Side-chain changes in a nanobody against a YjbQ family protein

The target is a bacterial YjbQ family protein.

Target sequence: MEVVRLKSSKKIELIEITAKVFEFTRNYPEAKAVLIYVPHTTAGVLINENADPDVKRDLEAYLEQAVPKLPFRHLEGNSPAHVLSSLIGVSLSIPLEKGKPVLGTWQGIYFAEFDGPRERKVYLTVL

Starting nanobody sequence: EVQLVESGGGVVQPGGSLRLSCAASGFTSSLKYMYWYRQAAGIERELIASINFADIINYVDSVKGRFTISRDNSENTMYLQMNSLRAEDTGLYYCTAKIYQFEGTIDLGTKHYWGQGTLVTVSS

Predicted complex (target, then binder):
Amino acid sequence: MEVVRLKSSKKIELIEITAKVFEFTRNYPEAKAVLIYVPHTTAGVLINENADPDVKRDLEAYLEQAVPKLPFRHLEGNSPAHVLSSLIGVSLSIPLEKGKPVLGTWQGIYFAEFDGPRERKVYLTVL
Amino acid sequence: EVQLVESGGGVVQPGGSLRLSCAASGFTSSLKYMYWYRQAAGIERELIASINFADIINYVDSVKGRFTISRDNSENTMYLQMNSLRAEDTGLYYCTAKIYQFEGTIDLGTKHYWGQGTLVTVSS
């Protein structure tokens, strides 16, 4: 298992980690899948297009406004981040072939910060 | 400071060939994706070809079979060989790179850098 330490610089931020995942999995040519796990309640992980930077920008803009203003009771005041973490999810399983994630042509892997700026962890392990 | 410098653009007749080069400097990481984009007048930029750190190459359908991306690891240079050029290939061609960044032992993730572009004109 590898622990990746990440630093976010904004409240909502998508940080591409595709290259880091490839670097990790190439050491395991026999593995069938990689598990990517975010051990946080206010962050997540997702796959989306990594070729056009406007896709990332549009996703970040949407996520900033996605949670309705409700009378949240959580005293820390970051209930929208908890909602986004639950909706997006905190793990991905991606098939491997000869140590390479089987991604579509334009797919990238993003760590999603919902309550930044913060230092965060991502766990990578093979199955 | 990351710099990407394109070269090799010019005027060519339909059916002709050009080879574009992109010299990359100002980084120490080997973890990168490199891309070619093009932009015709009045149209948004379009991705046309990519090569990742594992040498996996992808093309959009409009250039498949005519364009070939490659790179020279010893020179930090990427190439785009363009054959069977058509009038619709006219445009400004951009080299870009995604480079995985660090601050000490902390990962910052991938940052995207752009060149200034080189002009390709296909006309009789």

All structures and binding changes here are computed predictions, not laboratory measurements.

Is the binder variant Gly109Ser predicted to bind better or worse than the starting design, our first template?

Result: Far worse; predicted binding drops sharply. Gly109, in the binder's CDR3 loop, only grazes target Ile15 and Glu16. With serine there, the nanobody cannot be placed reliably on the target, so no new contacts explain the loss.

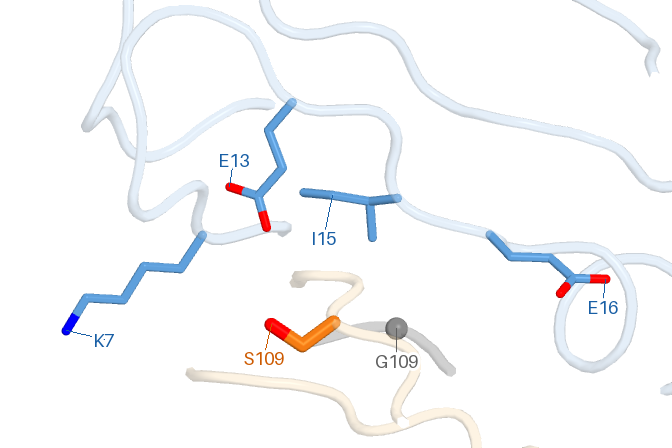
Gly109Ser laid onto the template's pose near target Lys7, Glu13, Ile15 and Glu16, with the old side chain gray, the new one orange and target residues blue. The close-ups each come from a single predicted structure, whose polar contacts are dashed; the text goes by what most predictions agree on, which may be fewer bonds.

Does Thr110Val leave binding unchanged?

Result: No, modelled binding goes far down. Binder Thr110 rests against target Glu16 and hydrogen-bonds to its backbone through both main chain and side chain. Valine has a similar shape but no hydroxyl, which suggests that the side-chain bond matters, though the variant's pose is too uncertain to confirm it.

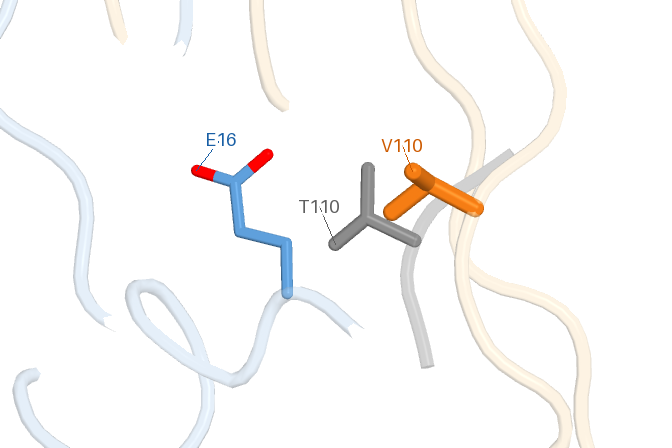
Thr110Val beside target Glu16.

Thr110Gly: keep or toss, binding-wise?

Result: Toss; predicted binding is much weaker, again without a dependable pose. Glycine, like valine, lacks the hydroxyl that reaches the backbone of target Glu16, so the same missing bond may explain both losses.

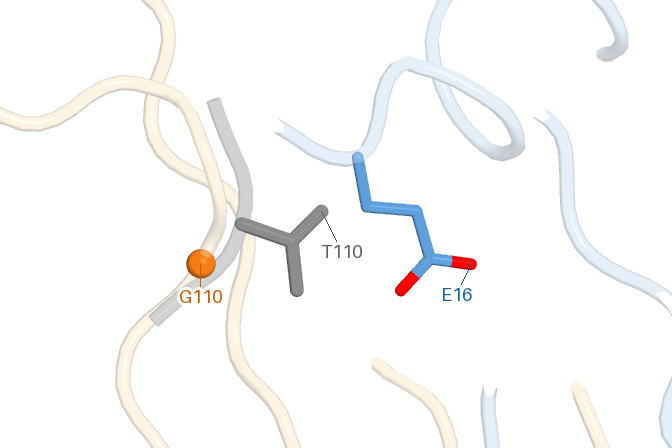
Thr110Gly beside target Glu16.

Would Ser50Val bind the target better or worse than the template?

Result: Much worse, by prediction. Binder Ser50, in CDR2, lies at the edge of target Trp106, and the valine variant has no trustworthy placement. There may be too little room for a branched side chain.

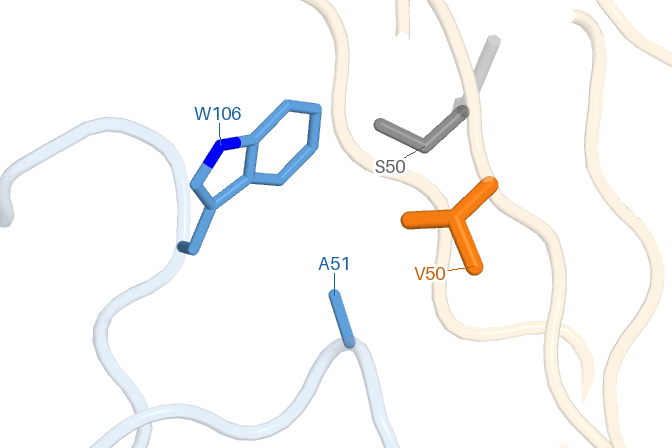
Ser50Val near target Ala51 and Trp106.

Does binding stay the same with Asn52Phe?

Result: No, computed binding goes up, and this variant becomes the template. The binder's asparagine only brushes target Phe22, whereas phenylalanine lies against Thr18, Ala19 and Phe22 on a target helix. Covering this largely nonpolar patch plausibly helps. Other contacts shift too: binder Lys32 gains a salt bridge to target Glu23, which binder Leu31 stops touching.

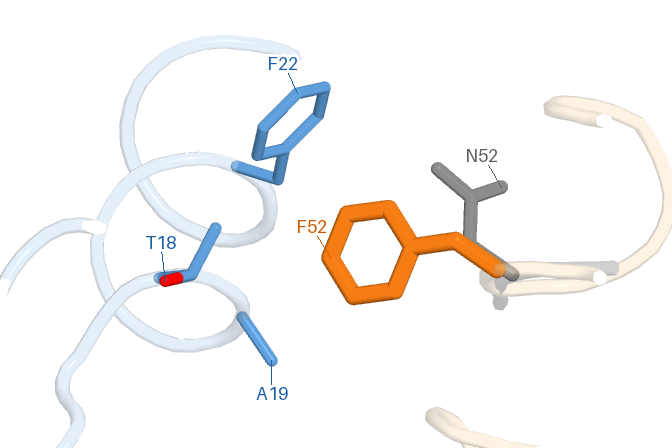
Asn52Phe with target Thr18, Ala19 and Phe22.

Asp107Leu: keep or toss?

Result: Keep; predicted binding improves, and the change joins the template. Binder Asp107 forms a salt bridge with target Lys20 and backbone hydrogen bonds with Arg5 and Lys7 on a target strand. Leucine gives up the bridge, retains those bonds and the contact with target Leu6, and adds target Ile15. A hydrophobic side chain seems to suit these two neighbours better than a charge does. Elsewhere, binder Tyr35 gains a hydrogen bond to the backbone of target Asn50.

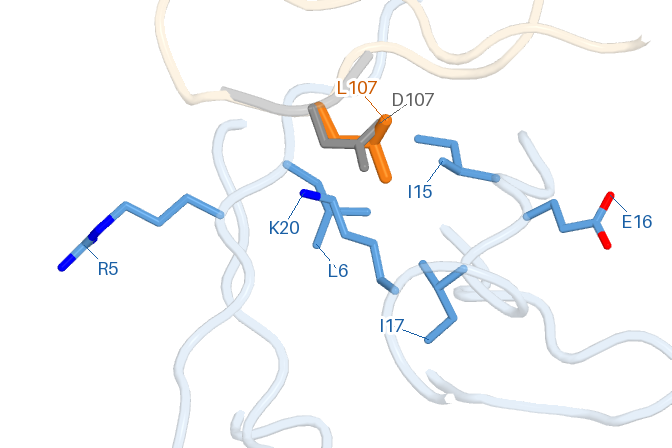
Asp107Leu among target Arg5, Leu6, Ile15 and Lys20.

Built on the new template, does the Gly109Ser variant bind the target better or worse than that template?

Result: Neither; predicted binding is about the same, so glycine stays. Where glycine only skims target Ile15, serine hydrogen-bonds to target Glu13, to no net benefit. This change is very costly in the starting design, so the improved interface may be better able to absorb it.

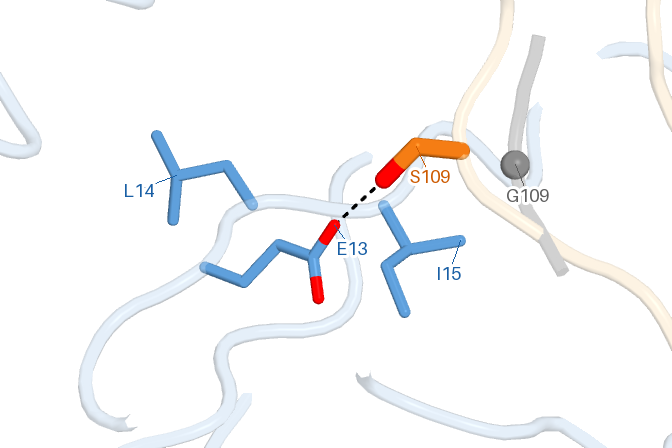
Gly109Ser near target Glu13, Leu14 and Ile15.

Does Ile106Thr leave binding unchanged?

Result: Yes, modelled binding is essentially unchanged, and the template keeps isoleucine. Binder Ile106 lies along target Arg5, Leu6 and Lys7. The smaller threonine loses only Arg5, a contact that appears dispensable.

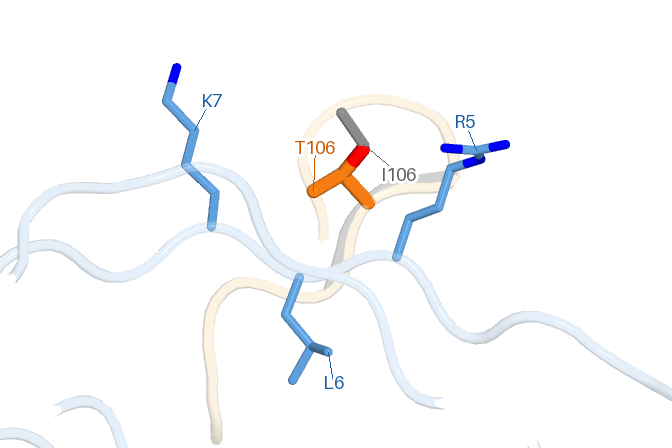
Ile106Thr alongside target Arg5, Leu6 and Lys7.

Is Lys32Thr one to keep or toss?

Result: Either; predicted binding hardly moves, and lysine stays. Binder Lys32, in CDR1, touches target Ala19 and pairs with the charge of Glu23, while threonine makes no lasting contact. The salt bridge may be worth little, or new contacts may compensate, including a hydrogen bond from binder Tyr100 to the backbone of target Thr18.

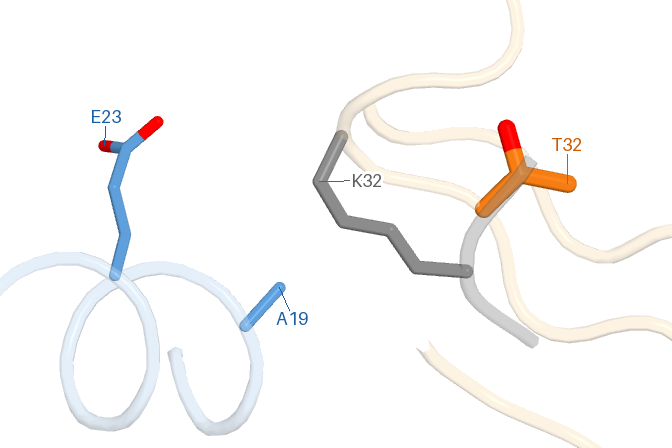
Lys32Thr with target Ala19 and Glu23.

Should we expect Tyr59Pro to bind better or worse than the template?

Result: Worse; expected binding drops. Binder Tyr59 has only a marginal contact with target Trp106, and proline holds none. Nearby, binder Asn58 loses its hydrogen bond to target Thr105, while binder Leu47 loses contact with target Ala51 and binder Tyr35 its bond to target Asn50. Proline, rigid and lacking a backbone NH, probably disturbs the structure that positions these residues.

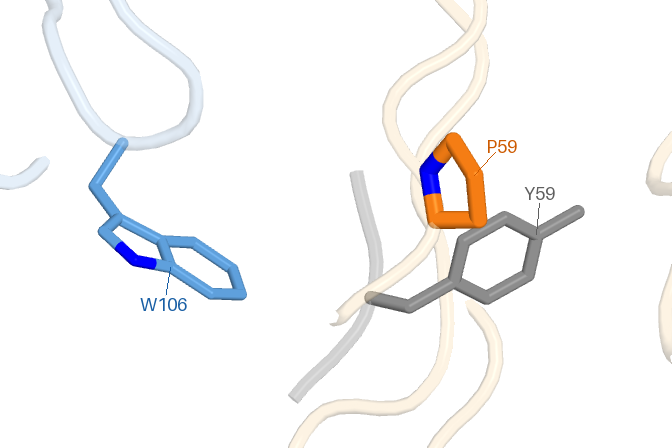
Tyr59Pro near target Trp106.

Is binding unaffected by Gly109Leu?

Result: No, computed binding goes down. Despite its bulk, leucine makes only the same glancing contact with target Ile15 as glycine, and binder Tyr35 loses its hydrogen bond to the backbone of target Asn50. The local contacts do not explain the drop, though a small shift in the pose might.

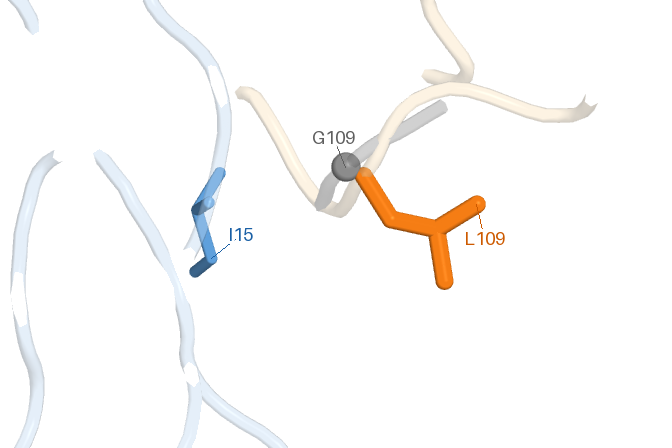
Gly109Leu beside target Ile15.

Phe52Gly: keep or toss, as far as binding goes?

Result: Either; predicted binding is about the same, and phenylalanine remains. Glycine abandons the ring's contacts with target Thr18, Ala19 and Phe22. However, binder Phe53 now reaches target Thr18, and binder Tyr33 trades its helix contacts for hydrogen bonds to target Glu16 and Asn50. These neighbours may compensate, or the earlier gain may owe something to removing asparagine. In this template the ring is not essential.

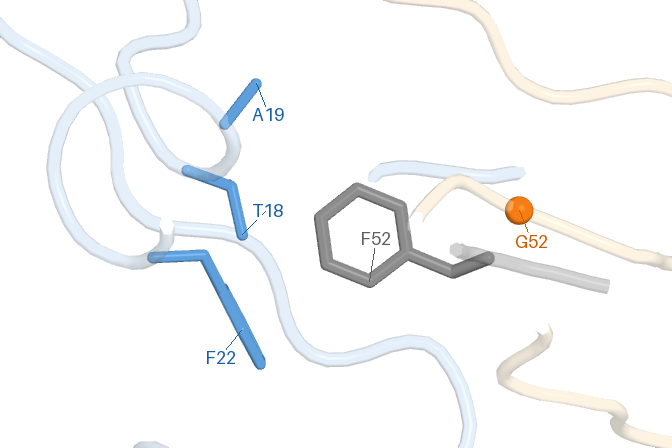
Phe52Gly with target Thr18, Ala19 and Phe22.

Does the His112Trp variant bind better or worse than the template?

Result: Better; modelled binding improves, making this the new template. Binder His112, in CDR3, scarcely reaches target Pro53, whereas tryptophan sits against both Ala51 and Pro53. Its broad ring likely covers these small nonpolar residues more fully. In CDR1, binder Leu31 also replaces Lys32 against target Ala19 and Glu23.

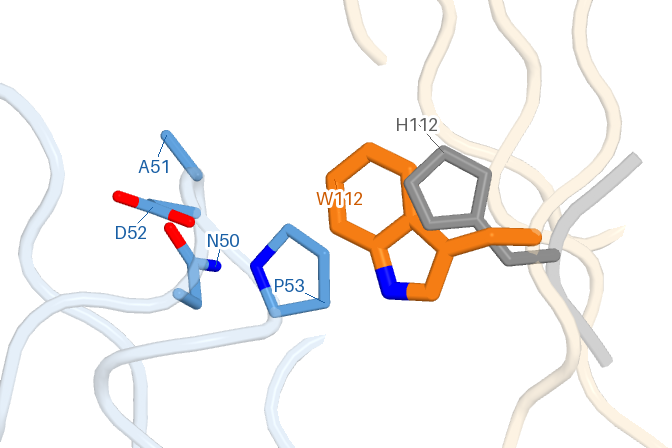
His112Trp near target Asn50, Ala51, Asp52 and Pro53.

With binder Trp112 in place, does Gly109Ser leave binding unchanged?

Result: Yes, predicted binding is about level, and glycine is retained. Glycine grazes target Ile15; serine also approaches target Glu13, Leu14 and Lys56, but all these contacts are faint and apparently add little.

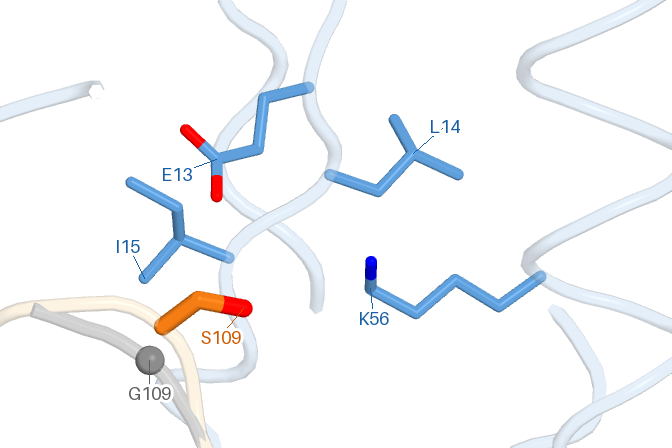
Gly109Ser among target Glu13, Leu14, Ile15 and Lys56.

Thr105Val: keep or toss?

Result: Either; computed binding is much the same, so the template stands. Both side chains at this CDR3 position only brush target Arg5. Unlike that of binder Thr110 in the starting design, this hydroxyl has no bond to the target to lose.

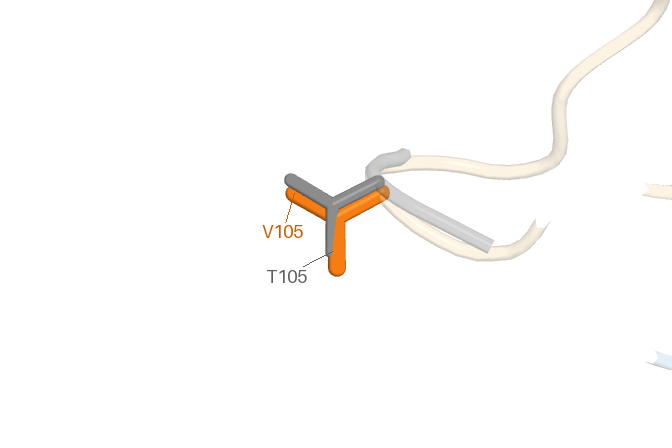
Thr105Val, with no target residue close enough to draw.

Would Ser50Thr bind better or worse than the template?

Result: Far worse; predicted binding falls steeply. Binder Ser50 now rests against target Trp106. Threonine holds no stable target contact, and binder Val60 meets that tryptophan instead. Since threonine keeps a hydroxyl and valine does not, yet both cost heavily, their shared branching is the likelier problem.

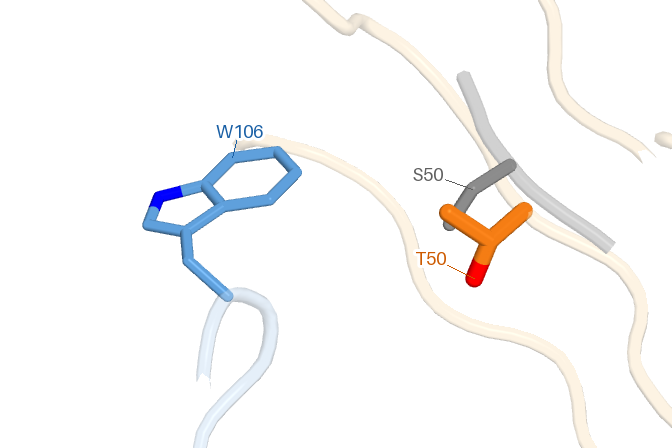
Ser50Thr beside target Trp106.

The best design overall is Asn52Phe/Asp107Leu/His112Trp. It is predicted to bind far better than the starting nanobody, with a confidently modelled interface.

Final sequence: EVQLVESGGGVVQPGGSLRLSCAASGFTSSLKYMYWYRQAAGIERELIASIFFADIINYVDSVKGRFTISRDNSENTMYLQMNSLRAEDTGLYYCTAKIYQFEGTILLGTKWYWGQGTLVTVSS

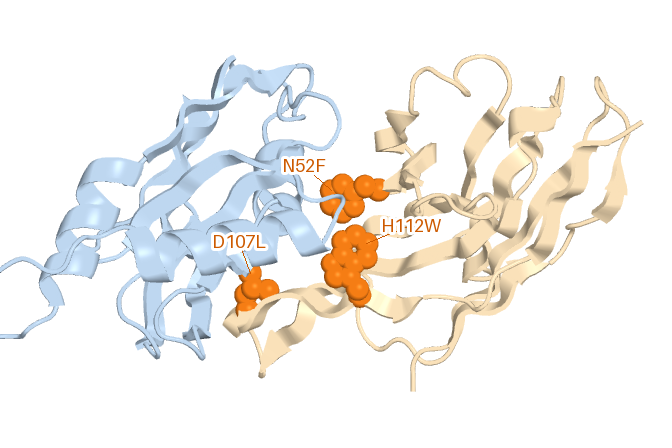
The whole final complex, with the target pale blue, the binder pale orange and the side chains changed by Asn52Phe/Asp107Leu/His112Trp as orange spheres.

The predictions favor nonpolar side chains on three patches of this target. Binder Leu107 meets target Leu6 and Ile15 while its backbone pairs with the target strand. Binder Trp112 covers target Ala51 and Pro53. Binder Phe52 joins Phe53 and Ile56 around target Phe22, although glycine at 52 does about as well once Leu107 is present.

Polar contacts, not themselves varied, accompany these patches. Binder Asp55, Lys98 and Glu103 form salt bridges with target Lys100, Glu16 and Lys7 respectively, and binder Tyr35, Tyr37 and Tyr100 hydrogen-bond to the target's backbone.

The predictions also favor keeping a small serine at binder position 50, against target Trp106, and threonine at binder position 110, though that is tested only in the starting design. In the binder, they argue against branching at 50, proline at 59 and leucine at 109, where glycine is safest and serine is tolerated only in the improved templates. Binder positions 32, 105 and 106 accept the changes tried but gain nothing from them.